A phenylalanine on a strand of the target, a thioesterase from Flavobacteriales, lies at the heart of the site, where several side chains of a 66-residue minibinder meet it. All structures and binding effects here are computed and would need testing by experiment.

Target: MKKFEKTFFASWTDLDPNWHVANHNYIKYAADTRVSFFSVIMLDKDKFEDLQIGPVLFYEHMHYYREILMGVEFNVNIEIDGYSEDGKFFSMFQNFYDNQGNHLAHLDLAFGIIDRRTRKLTSMPDTSFEILKKAPKSKTFKILRKEDMRKHGKFPEKNNRQ

Starting binder: SYIILVQIDDNDYVAYEVEFDDDGYITLKPLMFVSDDDEEFEKLKEEADEGDVEIIDLDEFLELLD

Folding the sequences together gives this model.
Amino acid sequence: MKKFEKTFFASWTDLDPNWHVANHNYIKYAADTRVSFFSVIMLDKDKFEDLQIGPVLFYEHMHYYREILMGVEFNVNIEIDGYSEDGKFFSMFQNFYDNQGNHLAHLDLAFGIIDRRTRKLTSMPDTSFEILKKAPKSKTFKILRKEDMRKHGKFPEKNNRQ
Amino acid sequence: SYIILVQIDDNDYVAYEVEFDDDGYITLKPLMFVSDDDEEFEKLKEEADEGDVEIIDLDEFLELLD
Repeated sequence: MKKFEKTFFASWTDLDPNWHVANHNYIKYAADTRVSFFSVIMLDKDKFEDLQIGPVLFYEHMHYYREILMGVEFNVNIEIDGYSEDGKFFSMFQNFYDNQGNHLAHLDLAFGIIDRRTRKLTSMPDTSFEILKKAPKSKTFKILRKEDMRKHGKFPEKNNRQ
Repeated sequence: SYIILVQIDDNDYVAYEVEFDDDGYITLKPLMFVSDDDEEFEKLKEEADEGDVEIIDLDEFLELLD
């Protein structure tokens, strides 16, 4: 697999009051691209249901570089930034580009897989994991340890009691 | 919005921010992964004991996703 990406068009229903794609829709486009990727690695919705497993996101960090205007065609890719040897922890980049190659946004995310029967983290099924290992890798790719999932442990403070 | 701490393994948790969308449905924003040996976990545990953060198990979390 030399690259993986999905193409989108910004429609008027995706825009904010300033006629730009609203920030929450970036997350939606990225998630849509990941659903397509999971299908390619033989881990679609039906497979998740049959195995009684599901993905869980640990964090998502989005960086916005340029707005996306109505009618603009853009693509969202996937690059594997890391996985653990046991197939329990994954990190991935998703980059947004327009047709001129301008970098629109960058998403840094991490995830694992929950076994709904045991209620614990589980390994990605071997067939899917072997296909994922052949997916495009980032320039910063590394074999992950659990400690690597903590790099984005910033937490908003809430003042519920003052 | 408010924060939930979801246990996803014996020693592992994910913190989510719970937001309500315009239609009143729940949206969950993943904030961080934390283990029970982290200094951050002790802070979250104290907030949960004070009622500022809610700790839920995976079954409760999956019910929120319906």

That phenylalanine is target F58. Every change is made to the binder, beginning with the starting sequence as the best design so far.

## Round 1

Problem: Are S1W, D9Y and D59W together predicted to be deleterious to binding?

Solution: Yes, deleterious. Binder S1 has no lasting contact, strand residue D9 rests against target K120, and helix residue D59 forms a salt bridge with target R119. The variant cannot be placed reliably. Losing acids beside basic residues may matter, but no single change can be blamed.

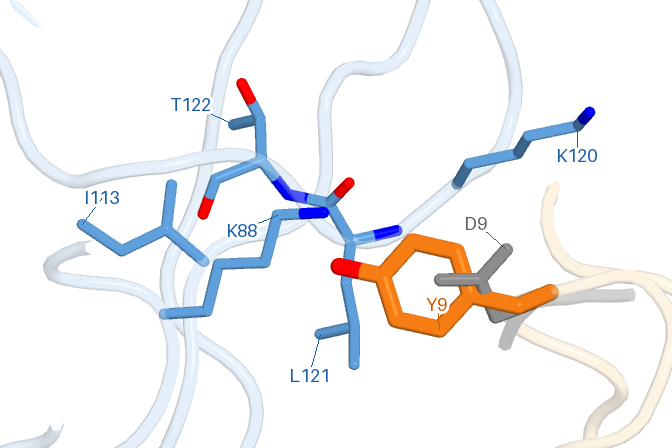
D9Y near target K120 and L121, with the old side chain gray, the new one orange and target residues blue. These views use one predicted model apiece and draw its polar contacts as dashes; only those that persist from model to model count as bonds in the text.

## Round 2

Problem: Is the L58P variant predicted to bind less well than the best design so far?

Solution: Yes, less well. Binder L58, in the second helix, lies against target I114 and R119. With proline, a shorter residue, no dependable complex emerges in this sequence context.

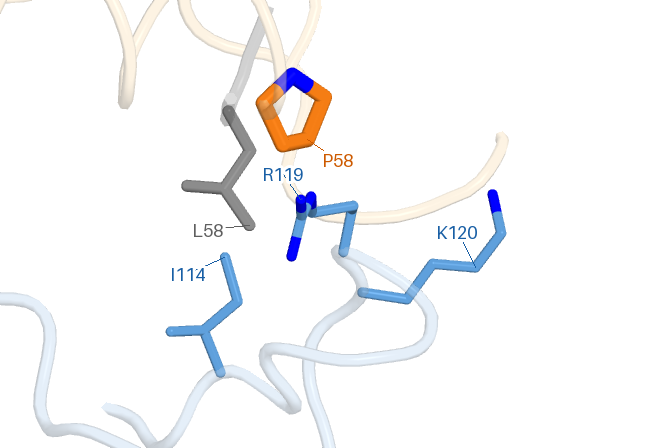
L58P with target I114 and R119.

## Round 3

Problem: Do I4L and P30A give a predicted gain in affinity?

Solution: No, predicted affinity falls. Binder I4 makes no regular contact, whereas P30, in the third strand, nestles against target L57, Y59 and E60. The variant's placement is uncertain, perhaps because alanine fills less space than the ring, although I4L could contribute.

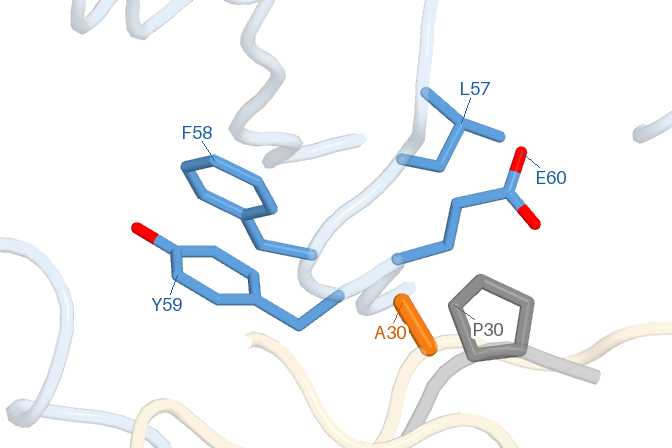
P30A beside target L57 through E60.

## Round 4

Problem: Is D9G deleterious to modelled binding?

Solution: Yes. Glycine removes the side chain that meets target K120, and no convincing binding mode remains. Lost charge or a more flexible strand could be responsible.

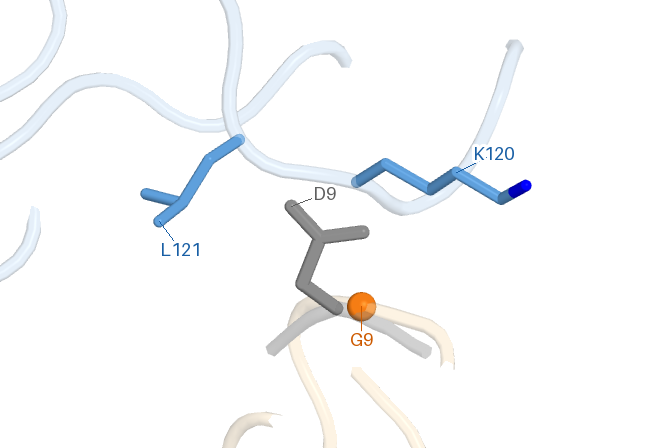
D9G near target K120 and L121.

## Round 5

Problem: Is the D9Y variant expected to bind less well?

Solution: Yes, less well. Tyrosine alone leaves the complex ill-defined, without round 1's tryptophans. Since both small and bulky replacements fare worse, the aspartate's charge near target K120 may be what helps.

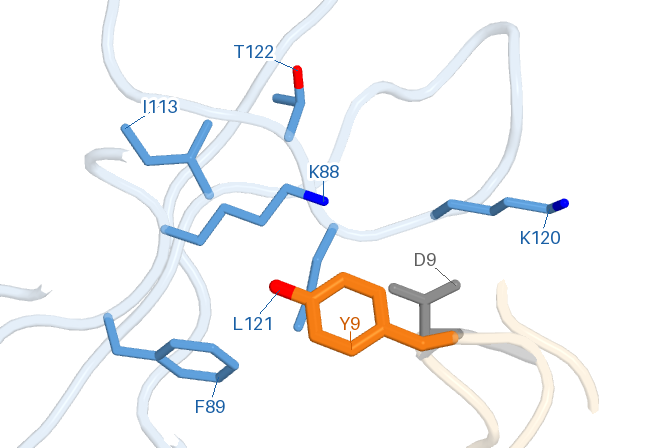
D9Y with target K120, L121 and T122.

## Round 6

Problem: Do I8Q and Y16F raise predicted affinity?

Solution: No, they lower it. Binder I8 sits against target F58, I114 and L121, while Y16 hydrogen-bonds to the backbone of target L57. The variant finds no reliable fit. A polar amide in a greasy patch and a missing hydroxyl are both plausible causes.

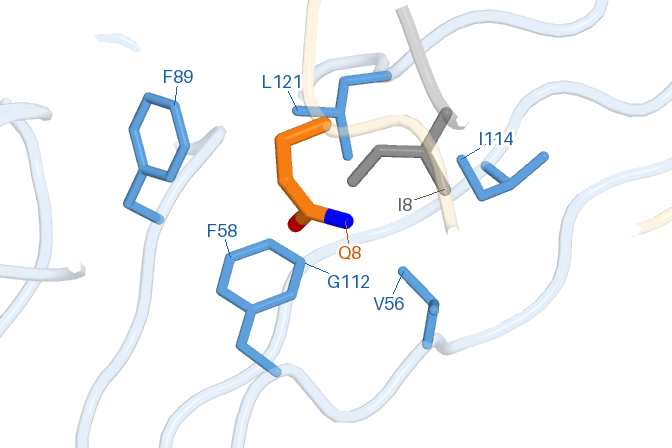
I8Q among target F58, I114 and L121.

## Round 7

Problem: Are E50F, D59E and L62Y deleterious to predicted binding?

Solution: No, they are about neutral. Binder position 50 stays off the target, E59 preserves the salt bridge with target R119, and Y62 meets target R116 as leucine does. Binder D57 gains a bridge to target R119 without evident benefit. The starting sequence remains the best design so far.

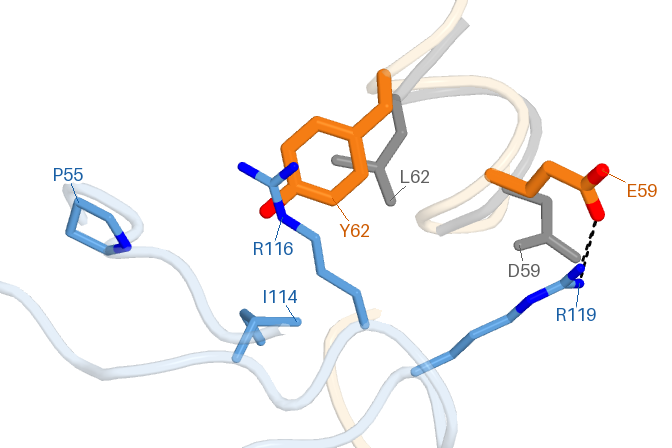
L62Y and D59E with target R116 and R119.

## Round 8

Problem: Is the variant with E47M and E50L predicted to bind less well?

Solution: No, it is predicted to bind better, and both changes are kept. Neither glutamate of the first helix holds the target. L50 does not either, but M47 reaches target F155 and P156, whose nonpolar rings suit methionine. That may explain the gain, though the changes are not tested separately.

Binder P30 also gains target F58, and binder L31 forms a backbone hydrogen bond with target K154. Binder M32 loses its backbone bond to target F58, and binder D38 keeps only its salt bridge to target R150.

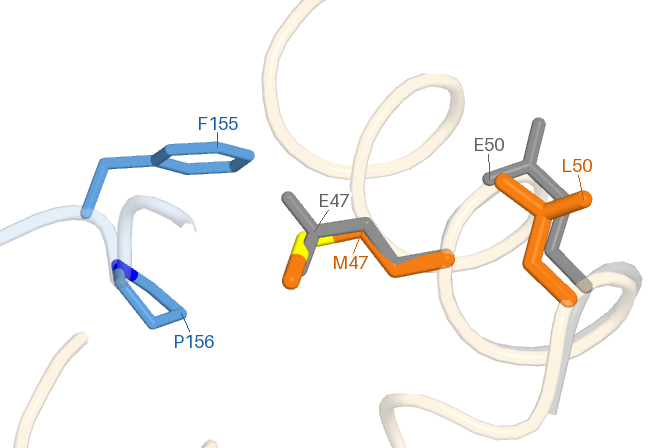
E47M and E50L with target F155 and P156.

## Round 9

Problem: Do F33V and S35A bring a computed gain in affinity?

Solution: No, computed affinity drops. Binder F33 lies among target F58, F89, K146 and M149, and binder S35 grazes target K146. The variant docks differently, with V33 just brushing target D44 and A35 making no lasting contact. The ring probably serves as an anchor, although this pair cannot prove it.

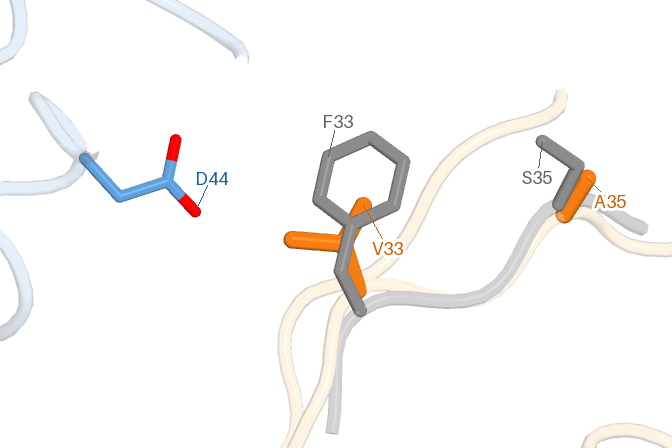
F33V and S35A, shown with target D44.

## Round 10

Problem: Are D9V, D38N and K43L predicted to be deleterious?

Solution: Yes, severely. Binder D9 now only skims target K120 and L121, loop residue D38 pairs with target R150, and helix residue K43 leans on target F155. The variant has no trustworthy placement. Asparagine cannot form the salt bridge, but any of the changes could contribute.

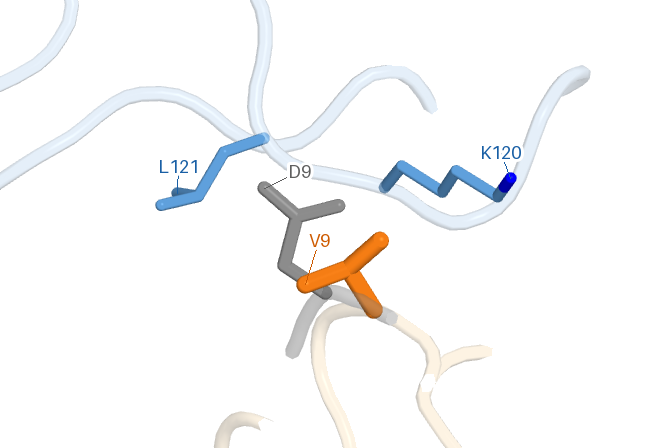
D9V near target K120 and L121.

## Round 11

Problem: Is the M32E variant modelled to bind less well?

Solution: Yes, far less well. Binder M32, in the third strand, fits against target G153, K154 and F155. With glutamate, no clear complex forms, probably because a charged group is costly to bury against this loop.

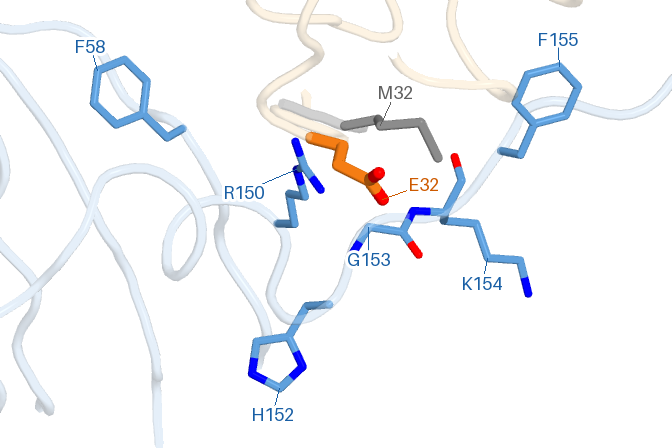
M32E beside target G153, K154 and F155.

## Round 12

Problem: Do F41Y, D57Q and L58P increase predicted affinity?

Solution: Yes, it improves, and all three are kept. Binder position 41 remains off the target, Q57 makes a faint new contact with target R119, and P58 retains leucine's contacts with target I114 and R119. Binder Y16 gains target V56, while binder F33 and S35 engage target R150. Binder F33 loses target F89, and binder M47 loses target P156.

L58P alone fares worse in round 2, so its effect apparently depends on the surrounding sequence. No one change can take the credit.

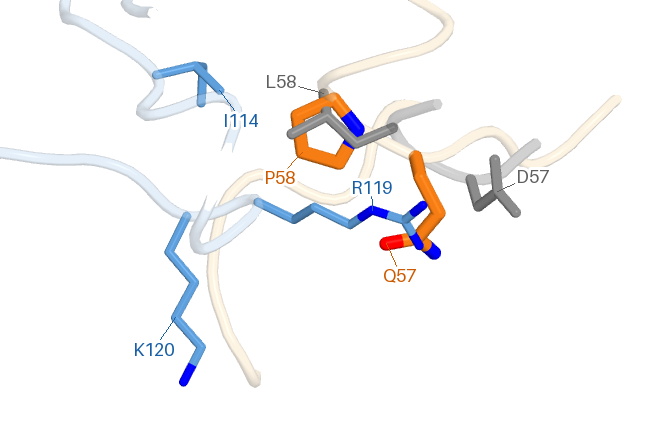
L58P and D57Q with target I114 and R119.

## Round 13

Problem: Is E63D deleterious to computed binding?

Solution: Yes, strongly. Binder E63, in the second helix, has only a glancing contact with target R116, yet the variant cannot be positioned with confidence. Aspartate is shorter and less suited to helices, but the contacts do not explain so large a loss.

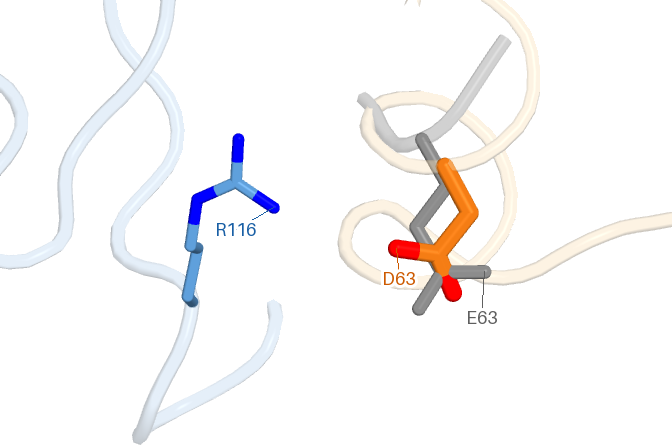
E63D near target R116.

## Round 14

Problem: Is the V18A variant expected to bind less well?

Solution: No, it is expected to bind better, and V18A is kept. Neither valine nor alanine at this position in the binder's second strand makes lasting contact with the target, so the contacts leave the gain unexplained.

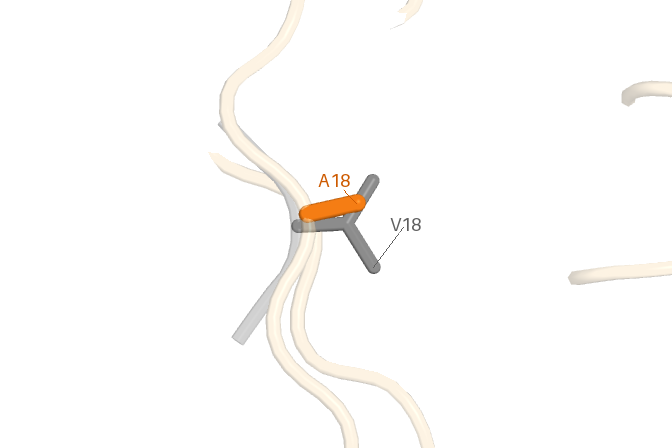
V18A, with no target residue close enough to draw.

## Round 15

Problem: Do Q7E and L62W yield a predicted gain in affinity?

Solution: No, predicted affinity falls sharply. Binder Q7 grazes target R119, and binder L62 now tucks against target G54, I114 and R116. The variant's binding mode is unresolved. Tryptophan may crowd this spot, but tyrosine is tolerated in round 7, and Q7E could be responsible.

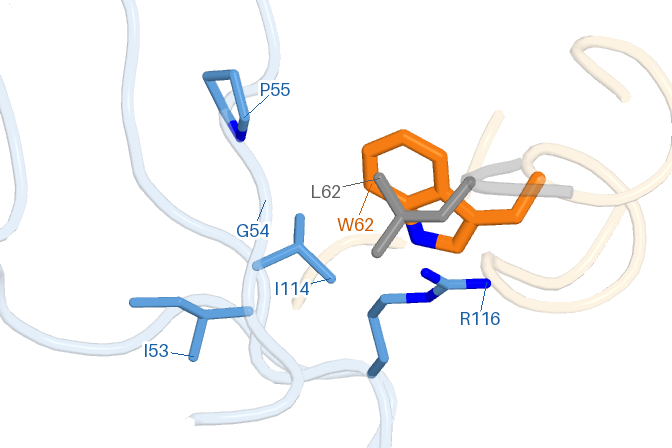
L62W with target G54, I114 and R116.

## Round 16

Problem: Is L31N predicted to be deleterious?

Solution: Yes, highly. Binder L31 rests on target P156 and shares a backbone hydrogen bond with target K154. The variant has no credible placement. Asparagine could still make that bond, so losing the nonpolar side chain is the likelier cause.

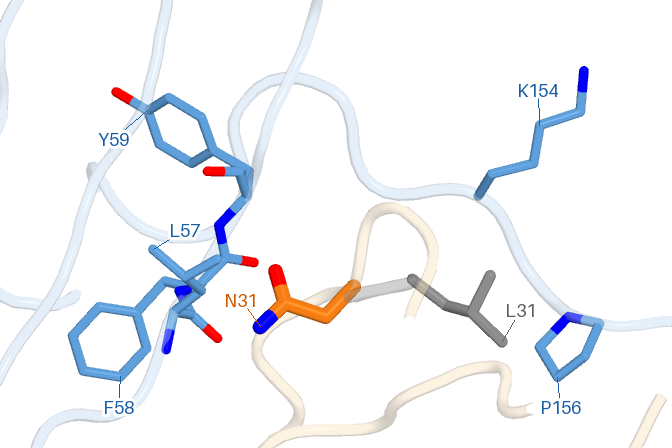
L31N near target K154 and P156.

## What the target wants

The best design overall comes from round 14 and carries V18A, F41Y, E47M, E50L, D57Q and L58P. It is predicted to bind far better than the start, with a confidently modelled interface.

Final binder: SYIILVQIDDNDYVAYEAEFDDDGYITLKPLMFVSDDDEEYEKLKEMADLGDVEIIQPDEFLELLD

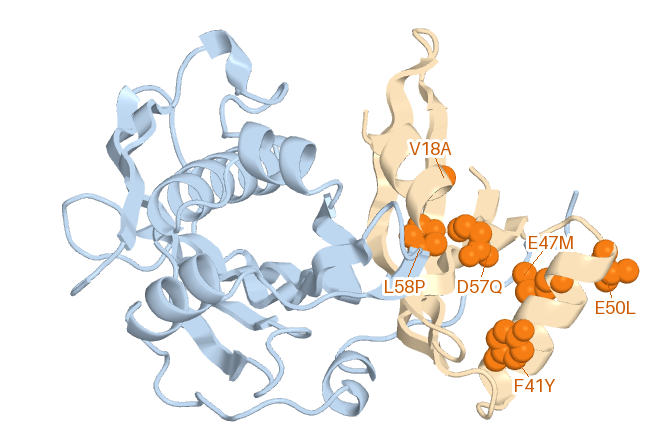
The final complex, with the target pale blue, the binder pale orange and side chains that differ from the start as orange spheres.

The predictions favor a nonpolar center, with binder I8, V14, P30 and F33 around target F58, and the hydroxyl of binder Y16 reaching the backbone of target L57. They also favor hydrophobic cover for the target loop containing F155 and P156, supplied by binder L31, M32, L44 and M47. Binder P58 and L62 cover target I114, although proline is favored only in the later sequence context.

Around the rim, the models favor acids facing the target's basic residues: binder D10 with target K120, D12 with K146, D38 with R150, D52 with K158, D59 with R119 and D66 with R116.

The predictions argue most directly against polar replacements for binder L31 or M32, replacing D9, and shortening E63. Evidence from combined changes also discourages a polar residue at binder position 8, smaller ones at 30 or 33, and tryptophan at 62.